# Reshaping a minibinder along the edge strand of bS16

A valine on an edge strand of the bacterial small ribosomal subunit protein bS16 marks the middle of this binding site, offering a nonpolar foothold between lysines. The binder facing it is a 94-residue miniprotein. Every complex described here is a computed model, and every outcome is a prediction drawn from those models, not a measurement.

Target sequence: MAVVIRLARGGKKKVPFYRIVAADKRFCRDGRFLEVVGTYDPMTEKAVVKKDAAEKWIKTGARVTDTVKKLFTKQGVSLATAAK

Starting binder sequence: SLMDLERQVARIVKRIAAEMGYDPNKVSVKATDEPDAVELVIHMRDPSGEPLVAAANLRKKTLGEDPSDERLYGLLLKVMRFFDDYVKMEAAMQ

Here is the predicted structure of the unmutated complex.
């Protein structure tokens, strides 16, 4: 099973921000996320990340999209995997 | 200097965090100087103790040369409200 951490639109309520989600790559467009790990508003460039949650997924081998990598690097979220 | 601003921001963010019911002793701030902005990375904990990282830009045009505590408070309150809104939205969804 392959997990990806990516942005998902904040929603059907016309909320102008994204959620940062861990999702199974097999179901990425059909929508159940495994976990929401943060939020990002690109208009104001504000973000909040659950650090431990994001790092747990990354340590277990989740891939991270390029946009999320940039956010996590800026915020000091570790991109290191446990598969040393 | 950037270090002086970082200390000033940290003091005010801790005050706002306490006013919002968060533990100010679990709050730290890192500021990074950029061409048109100062980037803030704020480490905080939610009420359950989970570590959260908030990030925001303060535009230098808005910030000014030597911002007063009052001016910074207004700017930083917007950042801290974004964090607080996220925490409340998360609680409501669970």

That valine is target V48. The binder's third strand pairs with the strand carrying it, through backbone hydrogen bonds from binder P51, V53 and A55 to target K51, V49 and A47, respectively. On one face of this shared sheet, F82, F83 and Y86 from the binder's second helix gather around target V48. On the other, the binder's second and third strands meet K74 and Q75 in a target helix. All mutations below are in the binder.

## F82→L

With F82→L, predicted affinity falls far below that of the starting design. The phenylalanine, in the second helix, lies against target T39, D41, K46, A47 and V48. The leucine mutant cannot be placed reliably on the target, so its contacts are unknown. Leucine is also hydrophobic, which suggests that this patch needs the breadth of a flat ring. F82 stays.

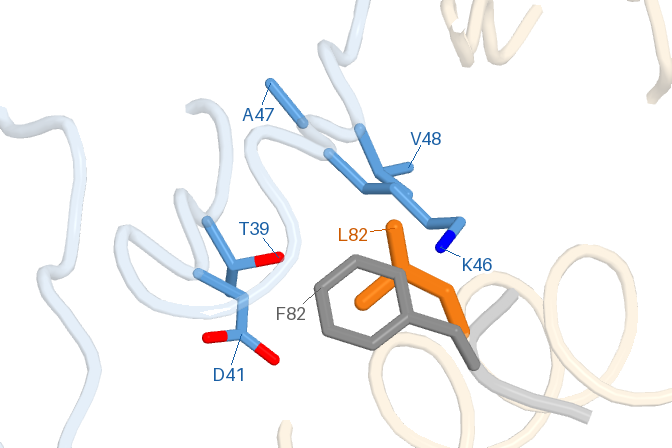
F82→L beside target T39, D41, K46, A47 and V48, with the old side chain in gray, the new one in orange and target residues in blue. In every panel, a dashed line is a polar contact in that particular model; the discussion ignores those that don't recur across predictions.

## V41→I

V41→I is predicted to be neutral. Valine and isoleucine both reach from the second strand to target Q75, and the extra methyl group finds no new partner. The starting design remains the best design so far.

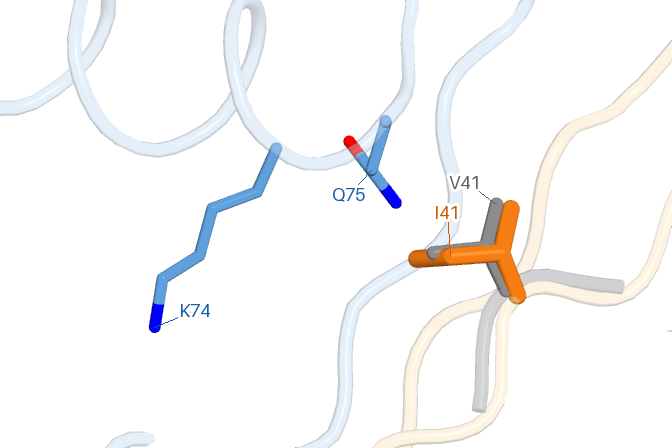
V41→I with target K74 and Q75.

## A55→D

Predicted affinity hardly moves with A55→D. Aspartate keeps this third-strand position's backbone hydrogen bond to target A47 and its contact with target Q75, while binder E39 loses its salt bridge to target K74. The added charge appears tolerated but brings no net gain, and it is not kept.

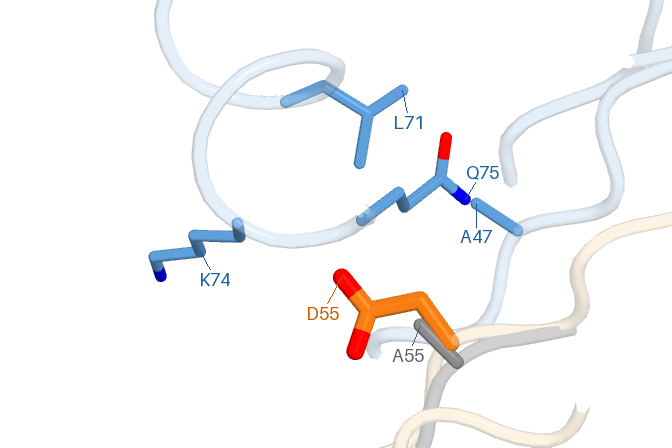
A55→D among target A47, L71, K74 and Q75.

## E39→S

E39→S is predicted to be beneficial. The second-strand glutamate rests against target K74 and forms a salt bridge with it, whereas the short serine only grazes the lysine. These contacts do not explain the improvement. The mutant becomes the best design so far.

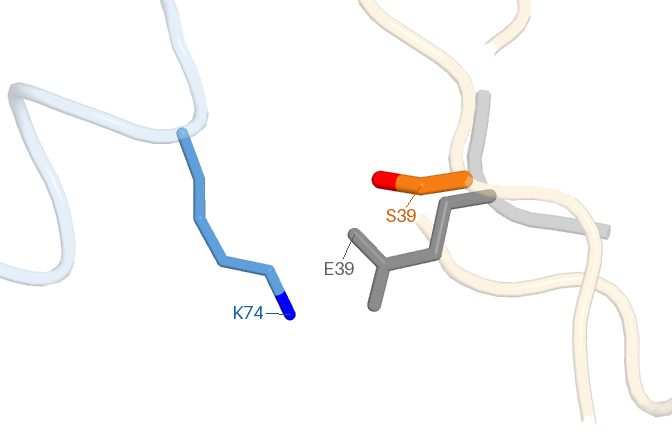
E39→S next to target K74.

## A55→L

Adding A55→L to the S39 design raises predicted affinity. Leucine preserves the backbone bond to target A47 and the contact with target Q75, and extends to target K74. Binder V53 also gains contact with target V49. Lysine and glutamine have nonpolar stems beneath their polar tips, and leucine probably covers these better than alanine can. L55 is carried forward.

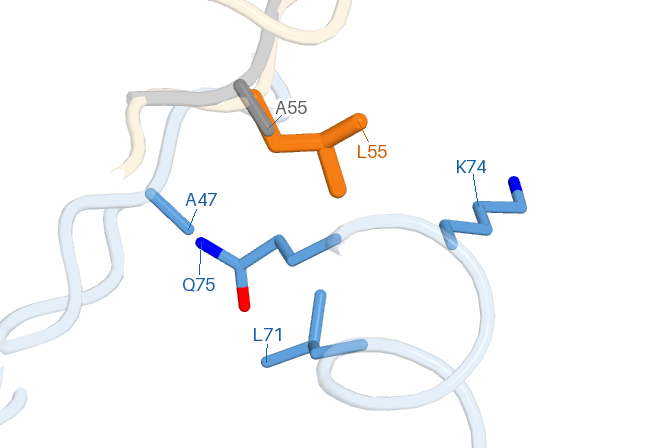
A55→L among target A47, L71, K74 and Q75.

## H43→Y/V87→L

The pair H43→Y/V87→L is predicted to be strongly deleterious. Second-strand position 43 only brushes target Q75 as either residue, and helix position 87 has no lasting target contact before or after. Elsewhere, packing is lost between binder V53 and target V49, and between binder E90 and target K50. The larger side chains may disturb the binder's own packing, but neither can be blamed individually. Both are dropped.

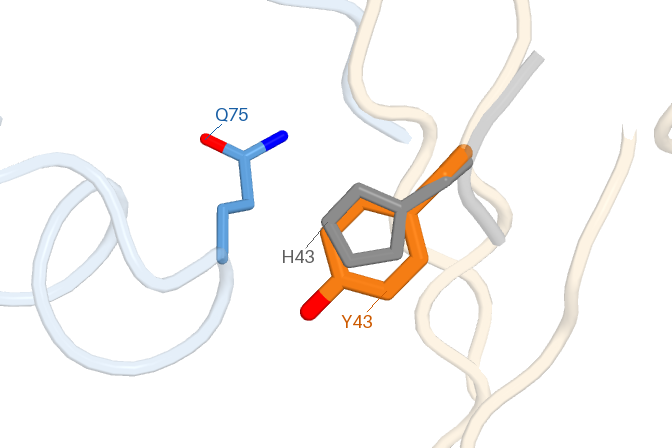
H43→Y near target Q75.

## P51→T

P51→T leaves predicted affinity about level. At this end of the paired strand, threonine retains the backbone hydrogen bond to target K51 but gives up proline's contact with target D52. Binder V53 and E90 also lose their packing against target V49 and K50, respectively. The previous mutant shares those losses, so they are unlikely to explain its steep fall by themselves. Proline stays.

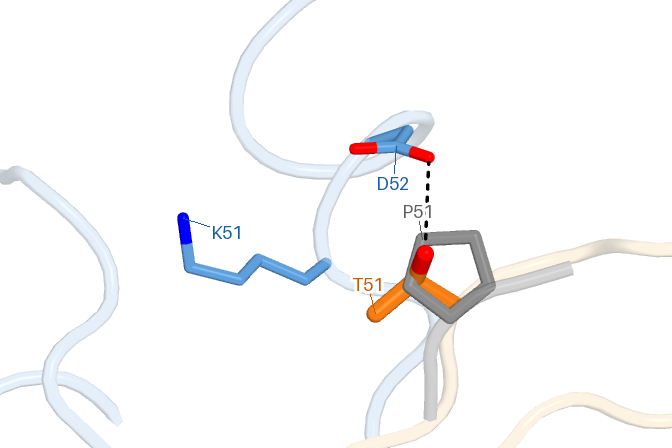
P51→T with target K51 and D52.

## R59→M

The prediction for R59→M is neutral. Arginine at the far end of the third strand makes only glancing contact with target E45, and methionine makes no persistent contact. There seems to be little interaction to lose in this design, and R59 remains.

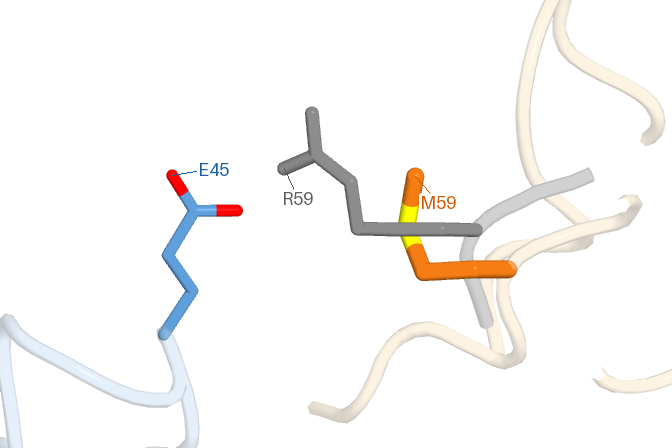
R59→M near target E45.

## N57→R/Y86→F

Predicted affinity rises with N57→R/Y86→F. On the third strand, asparagine's hydrogen bond to target E45 gives way to a fuller interaction: arginine lies along E45, pairs with its backbone and forms a salt bridge, although it also brings positive charge close to target K74. In the helix, phenylalanine keeps tyrosine's contacts with target G38, T39 and V48 and adds target K50. Binder L52 and E90 lose packing against target V48 and K50, respectively.

Longer strand pairing, charge complementarity or a less polar ring could each contribute, and this mutant does not separate them. Both mutations enter the best design so far.

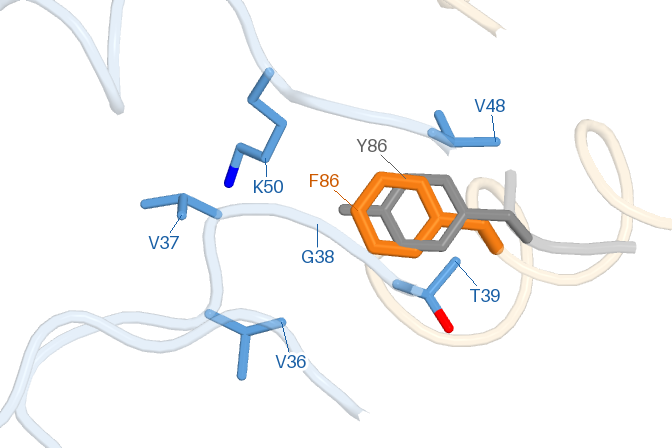
Y86→F against target V36, V37, G38, T39, V48 and K50.

## S39→E

S39→E, which restores the starting residue, is predicted to be beneficial. Serine by now has no regular target contact. Glutamate recovers the packing and salt bridge with target K74, and binder E90 gains contact with target V36.

The opposite mutation is favored in the starting design, so the preference seems to depend on the surroundings, which now include binder L55, R57 and F86. One possibility is that glutamate eases the repulsion between binder R57 and target K74. E39 is carried forward.

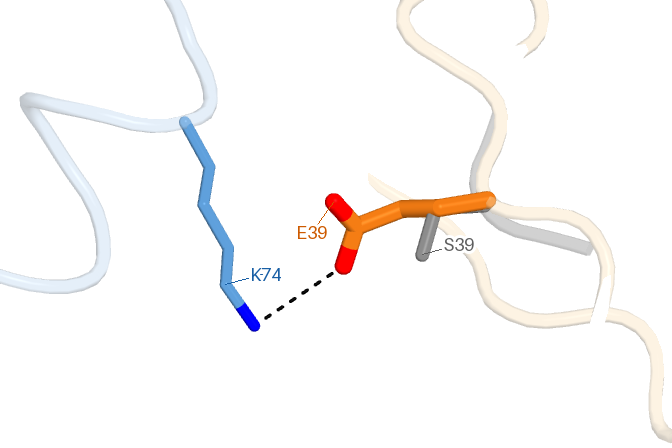
S39→E next to target K74.

## V53→S/L55→I

V53→S/L55→I sends predicted affinity sharply down. Both third-strand positions keep their backbone pairing. Serine adds a hydrogen bond to target Q75 but loses valine's packing against target V49 and Q75. Isoleucine retains leucine's contacts and adds packing against target A47. Lost nonpolar cover at position 53 is a plausible cause, though the altered branching at 55 may also matter. Neither mutation is kept.

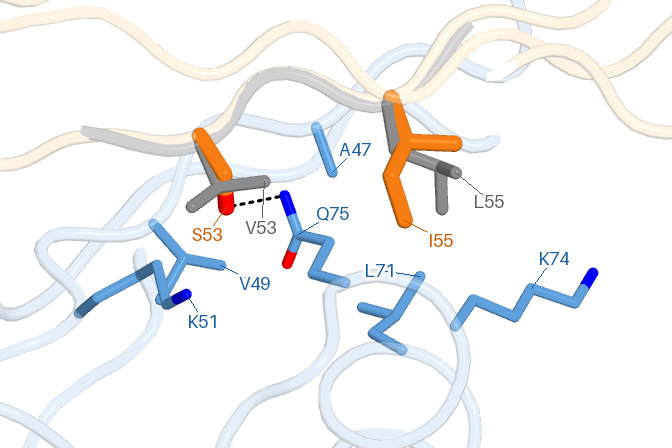
V53→S/L55→I with target A47, V49, K51, L71, K74 and Q75.

## V53→I

V53→I makes no appreciable difference to predicted affinity. Isoleucine reproduces valine's hydrogen bonds and its contacts with target V49, K51 and Q75. Binder V41 and P51 gain packing against target Q75 and K51, respectively, while binder E90 loses it against target V36. The site apparently accepts either branched hydrophobic residue, and V53 stays.

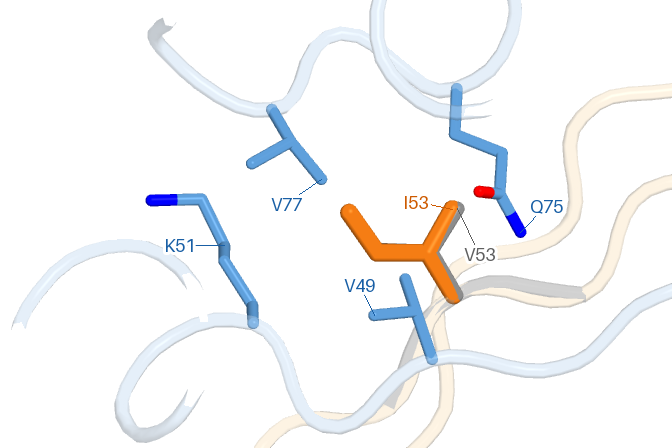
V53→I among target V49, K51, Q75 and V77.

## F83→V/E90→I

Together, the helix mutations F83→V/E90→I raise predicted affinity. The smaller valine still reaches target V48. Isoleucine gives up glutamate's salt bridge to target K50 and stays against target V36. Binder F86 now touches target V37, binder M93 touches target V36 and binder P51 settles against target K51, while binder V53 loses packing with target V49.

The helix may sit better over the target's nonpolar V36 and V37, through less bulk at 83, a more hydrophobic residue at 90, or both. This mutant becomes the best design so far.

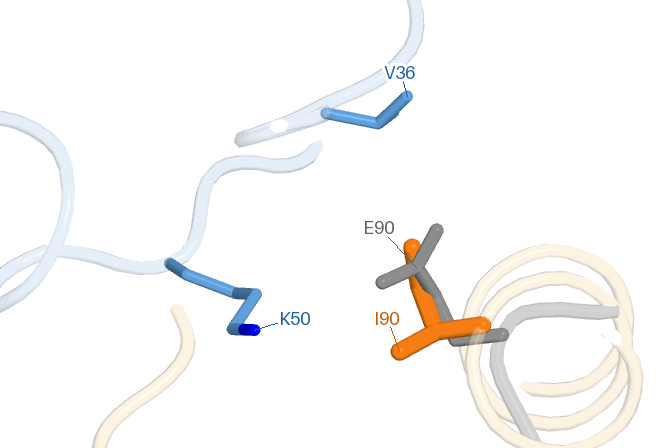
E90→I with target V36 and K50.

## E50→K/R59→K

E50→K/R59→K, at opposite ends of the third strand, is predicted to be neutral. Binder position 50 goes from no stable contact to a light touch on target D52, and position 59 trades a salt bridge with target E45 for a marginal contact. Binder L52 regains target V48, binder F86 loses target V37, and the charge of binder R57 is no longer close to target K74. These shifts may be minor or may cancel, and the pair is not kept.

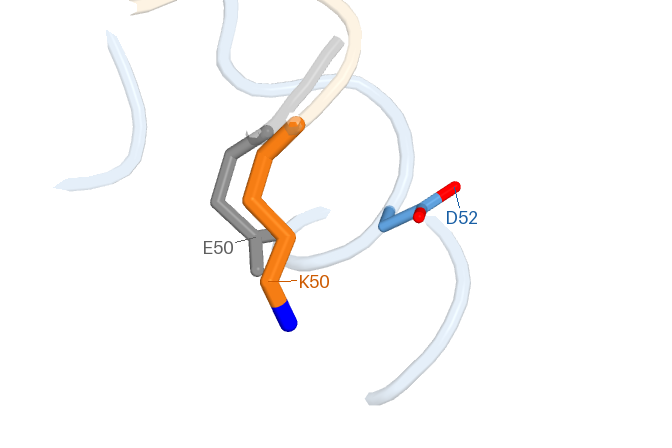
E50→K near target D52.

## D33→E/K78→G

Predicted affinity holds steady with D33→E/K78→G. Neither acid at first-strand position 33 engages the target consistently, and helix position 78 only skims target K46 as lysine or glycine. Glycine generally destabilizes helices, but no net cost shows here. The best design so far is unchanged.

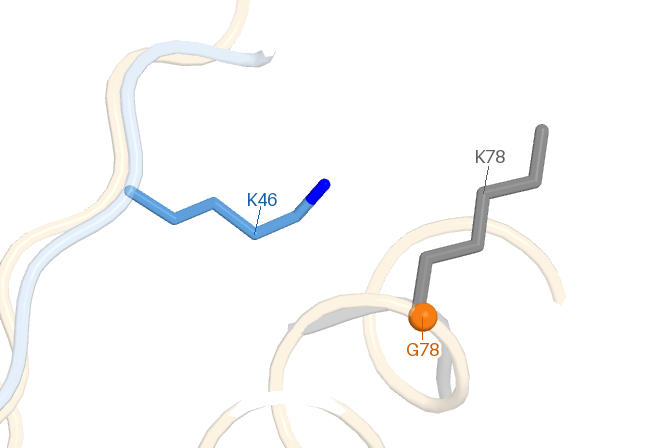
K78→G near target K46.

## P51→K

P51→K comes out neutral in the prediction. The new lysine keeps the backbone bond to target K51 and the contact with target D52, losing only proline's packing against target K51. Taken with the threonine mutant, this suggests that the position works mainly through its backbone. Proline is retained.

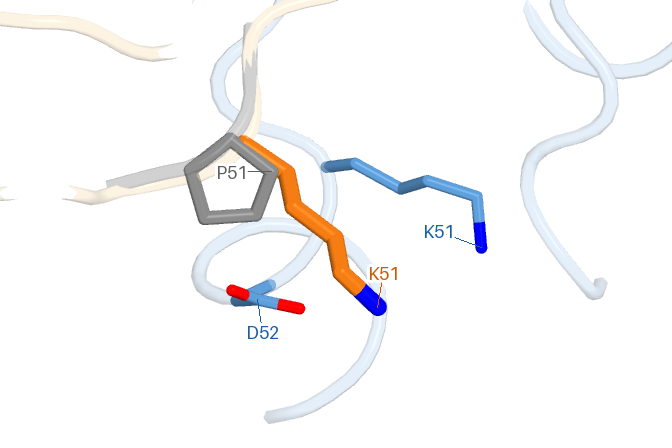
P51→K with target K51 and D52.

## V41→Y/A54→V

Predicted affinity falls with V41→Y/A54→V. Tyrosine on the second strand leans on target K74, where valine only grazes target K74 and Q75. Third-strand position 54 touches target V48 as either residue. Binder L52 gains contact with V48, but binder E39, P51 and V83 lose packing against target K74, K51 and V48, respectively. Added bulk on either face of the sheet may displace useful neighbors. Both mutations are dropped.

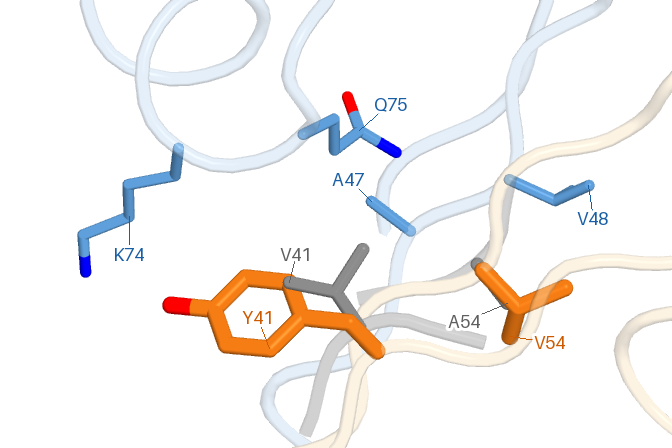
V41→Y/A54→V with target A47, V48, K74 and Q75.

## E39→N/F82→Q

E39→N/F82→Q is predicted to be highly deleterious. Asparagine loses the packing and salt bridge with target K74. Glutamine hydrogen-bonds to the backbone of target K46 and still touches K46 and V48, but lacks the ring's contacts with target T39, Y40, D41 and A47. The result agrees with F82→L in suggesting a need for the ring, although the change at position 39 may share the cost. Neither is carried forward.

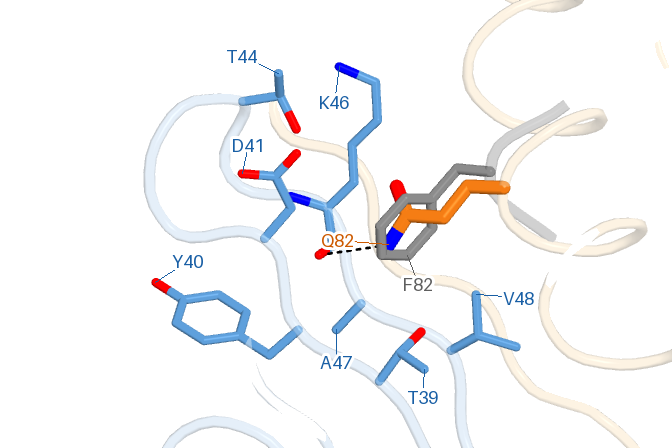
F82→Q among target T39, Y40, D41, T44, K46, A47 and V48.

## R57→L

With R57→L, predicted affinity is essentially unchanged. Leucine keeps the backbone bond and packing with target E45, while both the salt bridge to E45 and the like-charge approach to target K74 disappear. The electrostatic changes may offset each other, or pairing and packing may matter more here than charge. R57 stays.

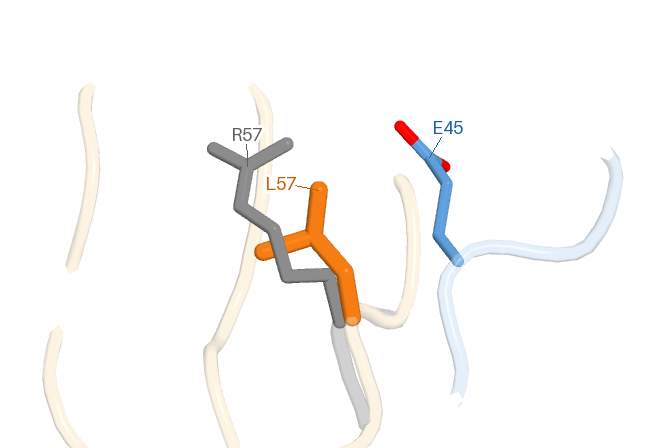
R57→L beside target E45.

## The design carrying A55→L/N57→R/F83→V/Y86→F/E90→I

The best design overall is the one produced by F83→V/E90→I, with glutamate at position 39 as in the start. Its predicted affinity is far above that of the starting design, and its interface is modeled with confidence.

Final binder sequence: SLMDLERQVARIVKRIAAEMGYDPNKVSVKATDEPDAVELVIHMRDPSGEPLVALARLRKKTLGEDPSDERLYGLLLKVMRFVDDFVKMIAAMQ

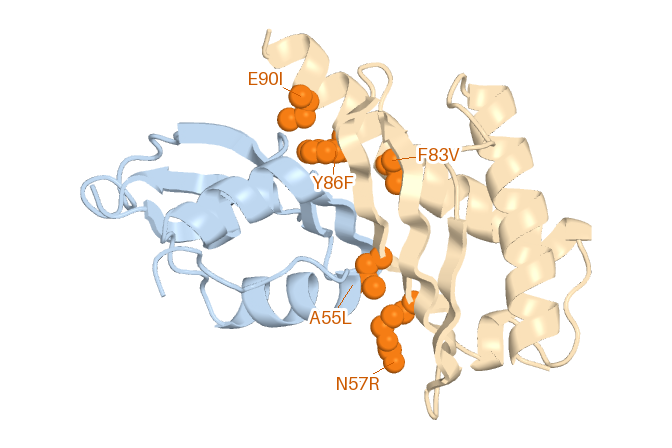
The whole final complex, with the target in pale blue, the binder in pale orange and side chains that differ from the start as orange spheres.

## What bS16 wants from a binder

The predictions favor a binder strand whose positions 51, 53, 55 and 57 pair with the backbone of target K51, V49, A47 and E45. The ends are permissive: proline, threonine or lysine serves at 51, and arginine or leucine at 57. In the middle, nonpolar side chains facing the target helix fare best, with valine or isoleucine at 53 and leucine at 55. Glutamate at binder position 39, opposite target K74, is favored once L55, R57 and F86 are present but not in the starting design, so that salt bridge needs judging in context.

On the other face, the predictions favor a hydrophobic helix surface around target V48. Binder F82 covers the patch between target T39 and K46, and both mutants that replace it lose much predicted affinity. Binder V83, F86, I90 and M93 continue the surface toward target V36, although the mutations at 83, 86 and 90 are supported only as members of pairs.

The predictions argue against giving up the ring at binder position 82, combining serine at 53 with isoleucine at 55, and enlarging 41 with 54 or 43 with 87. The substitutions tried at peripheral positions 33, 50, 59 and 78 offer no predicted gain.